# Designing a minibinder against an Erwiniaceae protein domain

An exposed phenylalanine sits in the middle of this site, on a β-strand bordered by a helix and several charged side chains. The target is a large polyvalent protein associated domain-containing protein from Erwiniaceae, possibly just one domain of it. Every structure here is a computed model of the complex, and every outcome is a prediction drawn from such models, not a measurement.

Target sequence: MIQRSQGRQVVSHIRKDLKIEFPGVKFSVKKQSIDSISINWTNGPTEKEVRRIIVKYSSDFVEIKYIFTDRHYSDVMKRKAVEMIIRKFGRYLDGEEITLERFNKGELYHVGQVYFRHGQGVQGEIKATLENMKE

Starting binder, 64 residues: GPVQILNRREMPEALEKDHALVREKAKSPEIRRQADEQAALYRKYGNPNYFVEFMDAVEEQRAE

A model of the two together, with the target as the first chain:
């Protein structure tokens, strides 16, 4: 009963805002705990685009302390990002093959580190590519 | 206070910052151990509930 007060109202408002701004994208908006909300989606808009819509909920509520966003990527989208990186840097860098399988296993952090300012090698570059890709 | 909006990269950054502070400033070994346990659970499983439980422990330590 009390749980459907402010927190559930915020969940409902977020769902409506996201449906208006990103029709056709399926968002999971749920209470994560008594004081947090979790927003999950696959592909769709970037996290930056979603944050721009929901930032208005960051300063007005007493019962909610956190809103978590978590964008997931399909294998198709991850493969596209890997292929974009291969197109830029080649299938091999520092003698290491760049593949989706290795990206999924987290095996590309050391590959090409001197070429990327973030220090996470090809692994980080693929992540950054995904973060900027729209569906 | 204001609601924090955190994505997949920002949660571990916030956790590591607060965990370092708790380990340095913990009022008792028990509080330090509790924070270590909750942080380890978050790092192992990545579930936001463990992040919230960790932050609740940190907030409880500061409130005293």
């Amino acid at each position: 009963m009390i749980q459907r007060s402010q927190g559930r109202q915020v969940v409902s408002h977020i769902r409506k805002d996201l449906k208006i701004e990103f029709p056709g994208v399926k968002f999971s908006v749920k209470k994560q705990s008594i004081d947090s909300i979790s927003i999950n989606w696959t592909n769709g808009p970037t996290e930056k685009e979603v944050r721009r819509i929901i930032v208005k909920y960051s300063s007005d509520f007493v019962e909610i302390k956190y809103i978590f966003t978590d964008r997931h990527y399909s294998d198709v989208m991850k493969r596209k990002a890997v292929e974009m990186i291969i197109r830029k840097f080649g299938r091999y860098l520092d003698g290491e093959e760049i593949t989706l399988e290795r990206f999924n296993k987290g095996e590309l952090y050391h590959v090409g580190q001197v070429y990327f300012r973030h220090g996470q090698g090809v692994q980080g570059e693929i992540k950054a590519t995904l973060e900027n890709m729209k569906e | 206070g204001p609601v924090q909006i955190l994505n997949r990269r920002e949660m571990p950054e916030a956790l590591e910052k607060d965990h370092a502070l708790v380990r340095e400033k913990a009022k008792s070994p028990e509080i330090r151990r509790q924070a270590d346990e909750q942080a380890a659970l978050y790092r192992k499983y990545g579930n936001p509930n463990y992040f919230v439980e960790f932050m609740d422990a940190v907030e409880e330590q500061r409130a005293e």

At the start, binder residues 4 to 6 pair as a strand with the target's Lys65 to Thr69. Side chains from the binder's first and third helices cover target Tyr66 and Phe68, the central phenylalanine. Mutations always refer to the binder, and each design is compared with the reference, meaning the best design up to that point.

## Design 1

Given p.Gln4Met/p.Ile5Glu, the model would expect greatly diminished binding. No reliable complex emerges. In the reference, binder Gln4 lies against target Tyr66, while Ile5 nestles among target Arg51, Ile54, Ser58 and Ile67. Putting a carboxylate in that largely nonpolar spot is a plausible cost, though Met4 could contribute too.

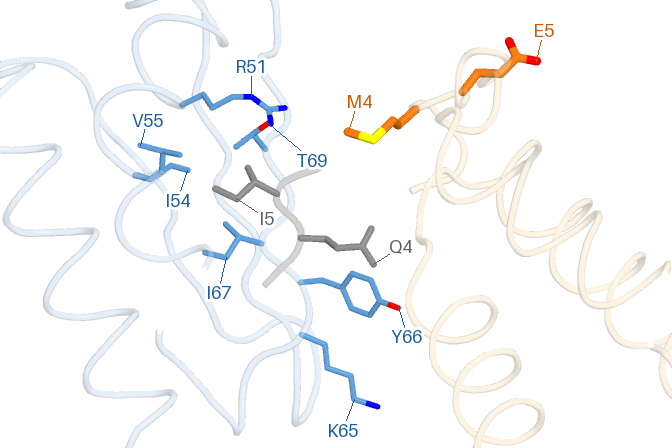
The p.Gln4Met/p.Ile5Glu variant laid onto the earlier pose near Arg51, Ile54, Tyr66 and Ile67, with old side chains gray, new ones orange and target residues blue. These views use one predicted model apiece and draw its polar contacts as dashes; only those that persist from model to model count as bonds in the text.

## Design 2

It would seem that p.Gln61Ala leaves predicted affinity much higher. Neither side chain makes lasting contact with the target, so the interface offers no explanation. Alanine favors helices and may steady the third helix, which carries several interface residues. This becomes the reference.

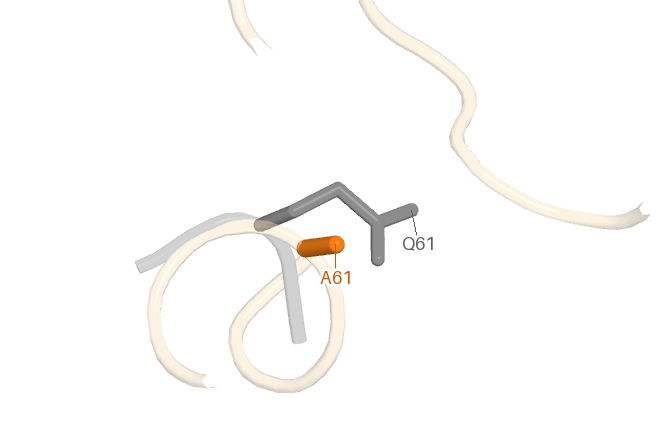
The p.Gln61Ala site, with the old binder laid onto the new pose and no target residue close enough to draw.

## Design 3

The binder with p.Gly1Gln/p.Ala26Ser is predicted to bind far less avidly than the reference. It finds no dependable pose. Binder Gly1 hydrogen-bonds to target Asp60 through its backbone, which glutamine could also do, and Ala26 sits in a loop off the interface. The contacts do not account for the loss.

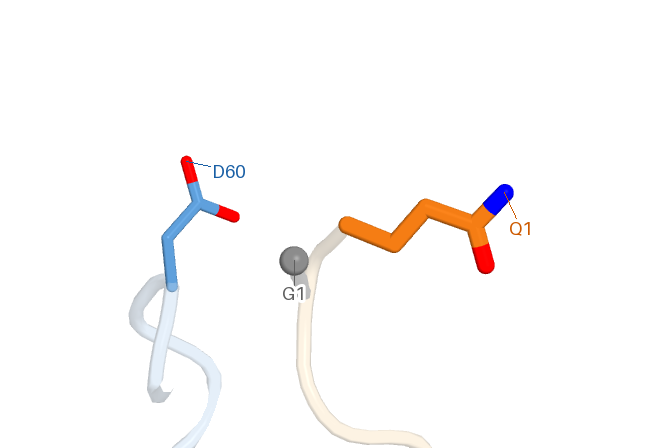
The p.Gly1Gln mutation beside target Asp60.

## Design 4

After p.Glu10Ala/p.Asn49Glu, the binder likely binds much more loosely in the model. Its placement becomes uncertain. Alanine cannot keep Glu10's salt bridge to target Arg51. Glutamate at 49 replaces a neutral amide that hydrogen-bonds to target Gln32 with a longer, charged group. Either change could be responsible.

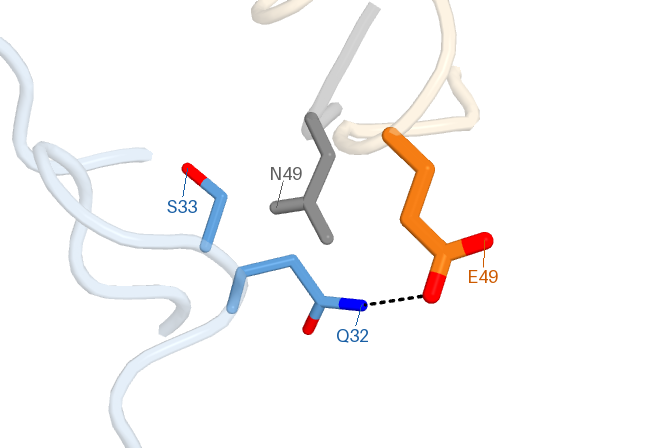
The p.Asn49Glu mutation near target Gln32 and Ser33.

## Design 5

If p.Gly1Gln/p.Arg9Lys/p.Met11Ile were made, the model suggests binding would be improved. Where binder Arg9 paired with target Glu131, Lys9 forms salt bridges with Glu47 and Asp70 and hydrogen-bonds to the Arg71 backbone, a good match for this acidic patch. Ile11 keeps methionine's contact with target Phe68, and Gln1 keeps the backbone bond to Asp60.

Binder Asn7 now touches target Glu47, Arg8 trades its Asp70 salt bridge for contact with Phe68, and Glu10 lets go of Arg51. No single mutation can be credited, but Gln1 is evidently tolerable here. All three carry forward.

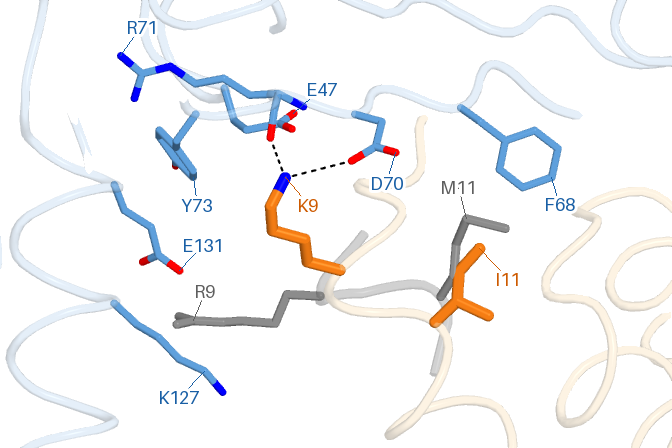
The p.Arg9Lys/p.Met11Ile mutations among target Glu47, Phe68, Asp70, Arg71 and Glu131.

## Design 6

The p.Ile11Val/p.Met55Ile variant probably binds far less strongly, by prediction. The model cannot settle on a complex. In the reference, binder Ile11 covers target Phe68 and Met55 covers Tyr66. Both replacements are still hydrophobic but have less reach, so they may fit these rings less well.

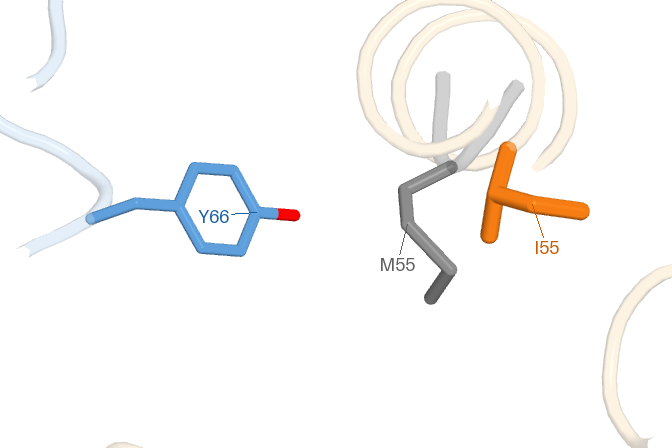
The p.Met55Ile mutation by target Tyr66, with the variant laid onto the earlier pose.

## Design 7

Given p.Asn7Tyr/p.Lys9Trp/p.Pro48Leu, the model would expect sharply diminished binding. No trustworthy pose remains. Bulky rings replace Asn7, next to target Glu47, and Lys9, whose charge complements Glu47 and Asp70. Leucine replaces a proline resting against target Gln32 and Phe68. Crowding and lost charge pairing are both plausible causes.

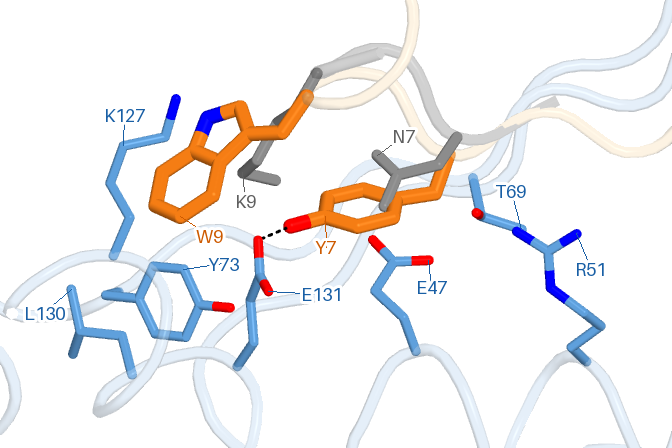
The p.Asn7Tyr/p.Lys9Trp mutations near target Glu47, Arg51, Tyr73 and Glu131.

## Design 8

It would seem that p.Lys9His/p.Pro48Asn leaves predicted affinity lower. Histidine, shorter and mostly neutral, gives up lysine's links to target Glu47, Asp70 and Arg71 for a hydrogen bond to Glu131. Asn48 still touches target Phe68 but not Gln32. Binder Arg8 leaves Phe68 for Asp70, Glu10 regains Arg51, and Phe51 contacts Tyr66, yet these gains apparently fall short.

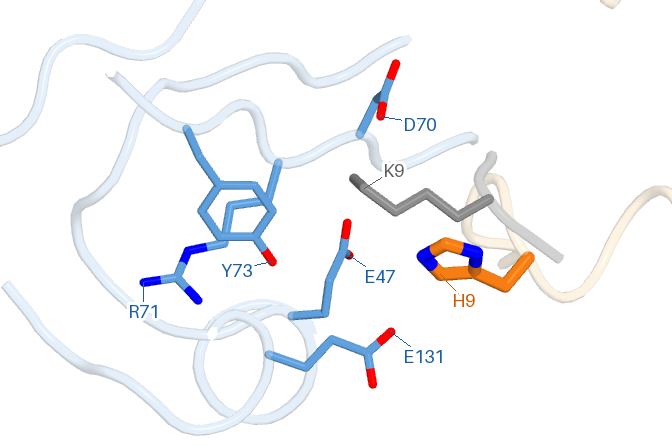
The p.Lys9His mutation with target Glu47, Asp70, Arg71 and Glu131.

## Design 9

The binder with p.Ile5Trp/p.Leu6Ile/p.Asn49His is expected to bind much less avidly than the reference. The pose shifts, and all three positions lose hold of the target. Gone are Ile5's fit against the target helix, Leu6's backbone pairing and contact with Tyr66 and Phe68, and Asn49's bond to Gln32. Binder Val3 also leaves target Ser58, Phe61 and Lys65. Tryptophan may be too large for position 5, though it is not tested alone.

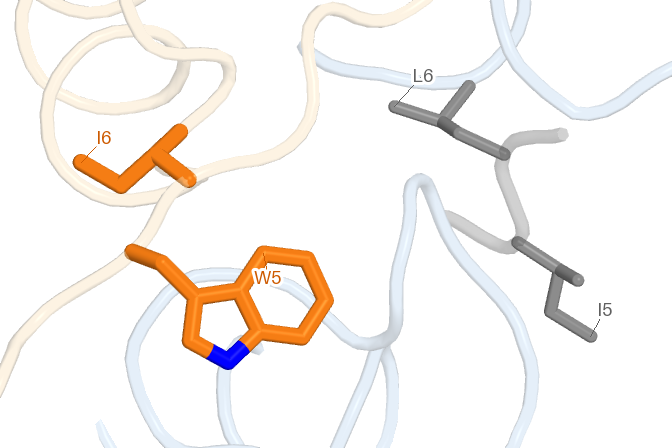
The p.Ile5Trp/p.Leu6Ile sites, with the old binder laid onto the new pose and no target residue within drawing range.

## Design 10

After p.Pro2Ala/p.Asp56Asn, the modeled binder likely binds much more loosely. Pro2 only grazes the target loop around Ser58 to Asp60, whereas Ala2 makes a backbone hydrogen bond to Asp60. At 56, the reference's salt bridge to target Lys65 becomes a neutral hydrogen bond. Losing that charge, or proline's stiffness, may outweigh the added bond.

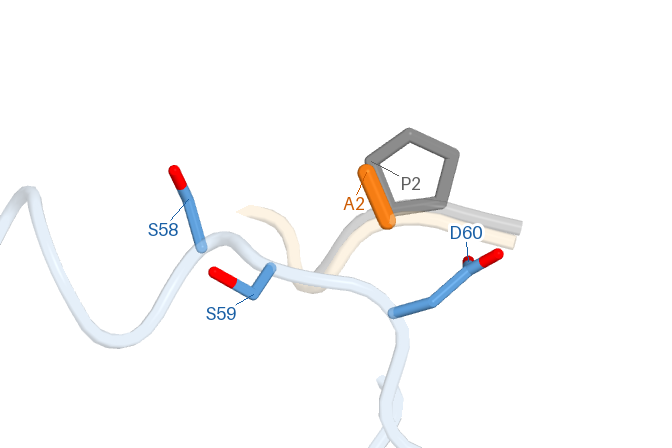
The p.Pro2Ala mutation beside target Ser58, Ser59 and Asp60.

## Design 11

If p.Ile11Val/p.Asn47Gln were made, predicted binding would be badly compromised. Val11 still reaches target Phe68, but Gln47 loses asparagine's light touch on Gln32. Binder Asn49 also loses its hydrogen bond to Gln32, while Arg8 regains Asp70. Both designs containing Val11 fare poorly, although each has a second mutation that could be the cause.

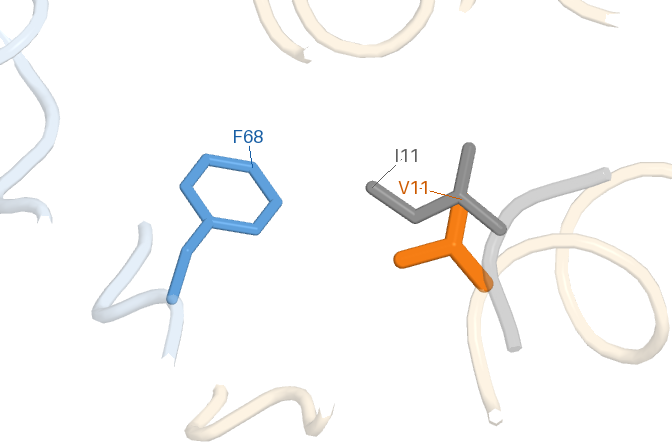
The p.Ile11Val mutation against target Phe68.

## Design 12

The p.Gln4Tyr/p.Ile5Val/p.Glu59Arg variant is predicted to bind far less strongly. Tyr4 preserves the strand pairing and the contact with target Tyr66. The smaller Val5 keeps target Arg51, Ile54 and Ile67 but no longer reaches Val55, and Arg59 loses glutamate's faint contact with Tyr66. The Lys9 bridge to target Glu47 and the Asn49 bond to Gln32 also vanish. An intact strand pairing seems insufficient by itself.

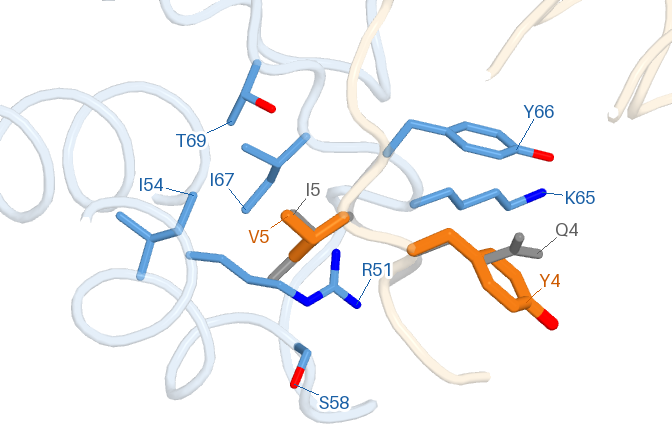
The p.Gln4Tyr/p.Ile5Val mutations alongside target Arg51, Ile54, Tyr66 and Ile67.

## Design 13

Given p.Lys27Ser, the model would expect essentially unaltered binding. This loop position stays clear of the target with either residue, which fits a neutral result. The reference keeps Lys27.

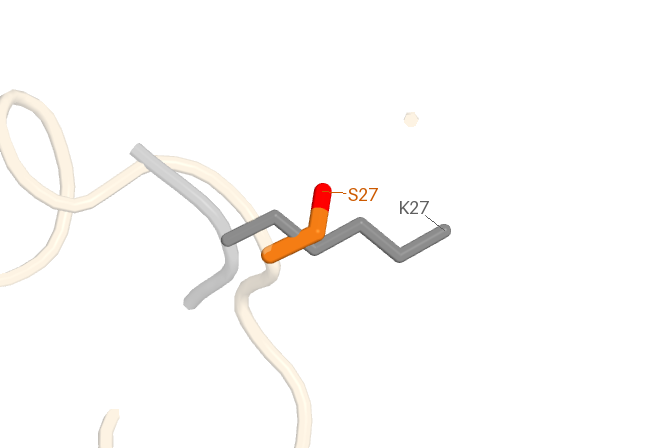
The p.Lys27Ser site, with no target residue near enough to show.

## Design 14

It would seem that p.Pro2His/p.Lys9Gly leaves computed affinity much lower. His2 adds hydrogen bonds to target Asp60 and the Ser58 backbone, but Gly9 loses all of lysine's contacts and may also weaken the first helix. Binder Arg8 comes off target Phe68 and Pro48 off Gln32, while Glu10 regains Arg51. As in design 10, extra bonding at position 2 does not rescue the pair.

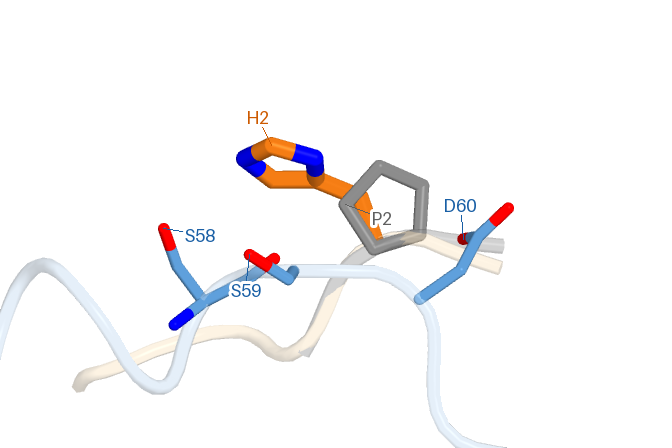
The p.Pro2His mutation next to target Ser58, Ser59 and Asp60.

## Design 15

The binder with p.Ala14Gln/p.Glu60Leu should, in the model, bind more avidly than the reference. Neither position contacts the target before or after, so any effect is presumably indirect. Binder Arg8 moves from target Phe68 to a salt bridge with Asp70, Glu10 pairs with Arg51, and Phe51 meets Tyr66. Meanwhile Leu6 leaves Tyr66 and Asn7 leaves Glu47. Design 8 gains the same contacts and fares worse, so they are an incomplete explanation. Both mutations carry forward.

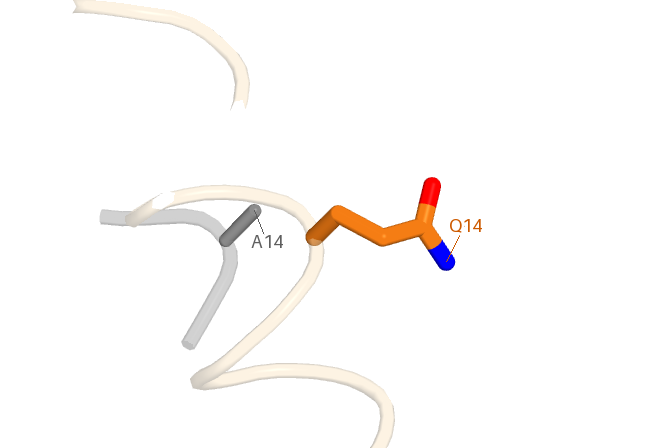
The p.Ala14Gln site, too far from the target for any of its residues to appear.

## Design 16

After p.Ile5Leu/p.Met55His, the binder is expected to bind much more loosely. Leu5 keeps target Arg51 and Ile67 but trades Ile54 for Val55. His55 stays against target Tyr66 and adds a hydrogen bond to it, while Asn49 loses Gln32. Isoleucine's β-branching may suit the strand better, or flexible, nonpolar methionine may suit the tyrosine ring better.

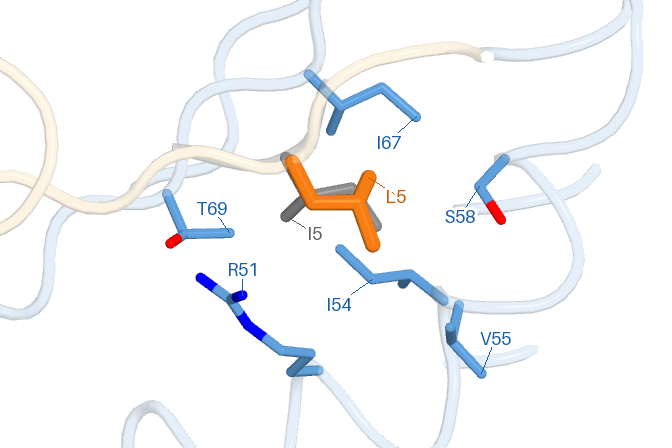
The p.Ile5Leu mutation among target Arg51, Ile54, Val55 and Ile67.

## Design 17

If p.Phe51Leu were made, modeled binding would probably be severely compromised. Binder Phe51 spans target Tyr66 and Phe68, whereas leucine reaches only Phe68. The links from Arg8 to target Asp70, Glu10 to Arg51 and Asn49 to Gln32 also break. New contacts from Ile5 to target Val55, Asn7 to Glu47 and Lys9 to Asp70 do not compensate. With just one mutation involved, the inference is fairly direct: a broad aromatic ring seems to help seat the whole binder.

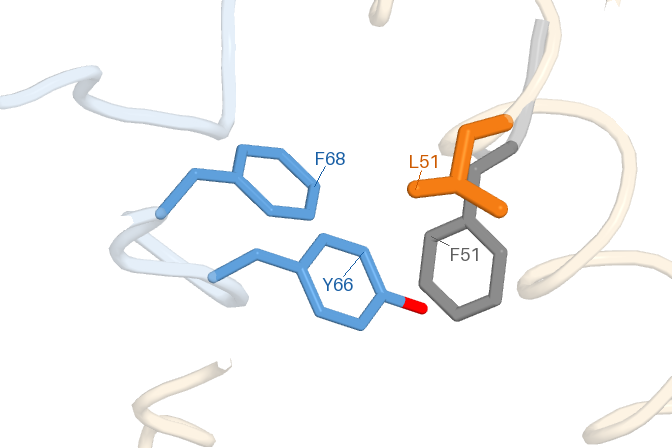
The p.Phe51Leu mutation facing target Tyr66 and Phe68.

## Design 18

The p.Pro12Ala/p.Pro48Lys variant probably binds more strongly, according to the model. Lys48 retains proline's contacts with target Gln32 and Phe68 and adds a salt bridge to Asp70. Lysine suits this spot, with a hydrocarbon stem for the ring and a charged tip for the acid. Ala12 makes no target contact but may regularize the first helix, so the credit cannot be divided. Binder Val3 gains a backbone bond to target Ser59, Ile5 reaches Val55, and Leu6 returns to Tyr66. Both mutations are kept.

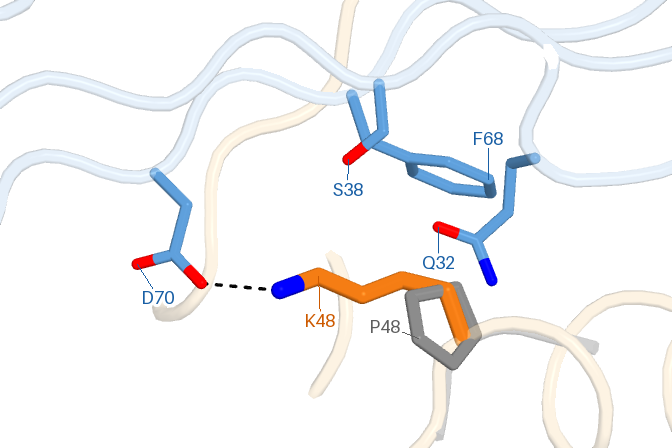
The p.Pro48Lys mutation with target Gln32, Phe68 and Asp70.

## The final binder and what the target favors

Design 18 is the best overall, with a confidently modeled interface and much stronger predicted binding than the start. It carries p.Gly1Gln/p.Arg9Lys/p.Met11Ile/p.Pro12Ala/p.Ala14Gln/p.Pro48Lys/p.Glu60Leu/p.Gln61Ala.

Final sequence: QPVQILNRKEIAEQLEKDHALVREKAKSPEIRRQADEQAALYRKYGNKNYFVEFMDAVELARAE

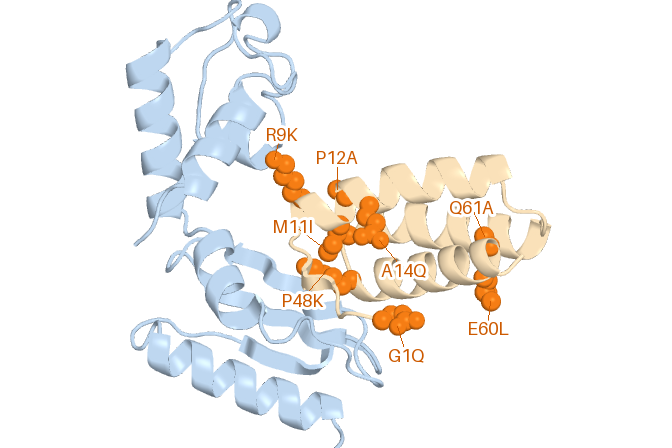
The whole final complex, with the target pale blue, the binder pale orange and side chains that differ from the start as orange spheres.

The predictions favor a short binder strand paired with target Lys65 to Thr69. Val3 lies against the target loop around Phe61, Gln4 and Leu6 face Tyr66, and Ile5 meets the target helix at Arg51, Ile54 and Val55. Target Tyr66 and Phe68 want nonpolar cover from binder Leu6, Ile11, Val52, Met55 and, on the clearest evidence, an aromatic Phe51.

Around the rim, the models favor complementary polar groups: binder Arg8 and Lys48 for target Asp70, Glu10 for Arg51, an acid at 56 or 59 for Lys65, and Asn49 for Gln32. Lys9 is worth keeping, since every design replacing it fares worse, although it has no steady contact in the final model. Helix positions off the interface also deserve attention, as Ala61 shows.

The predictions argue against shrinking Phe51. More tentatively, because these mutations come in combinations, they disfavor replacing Pro2, Ile5, Asn49 or Met55, shortening Ile11, and giving up nonpolar fit or charge pairing for an extra hydrogen bond.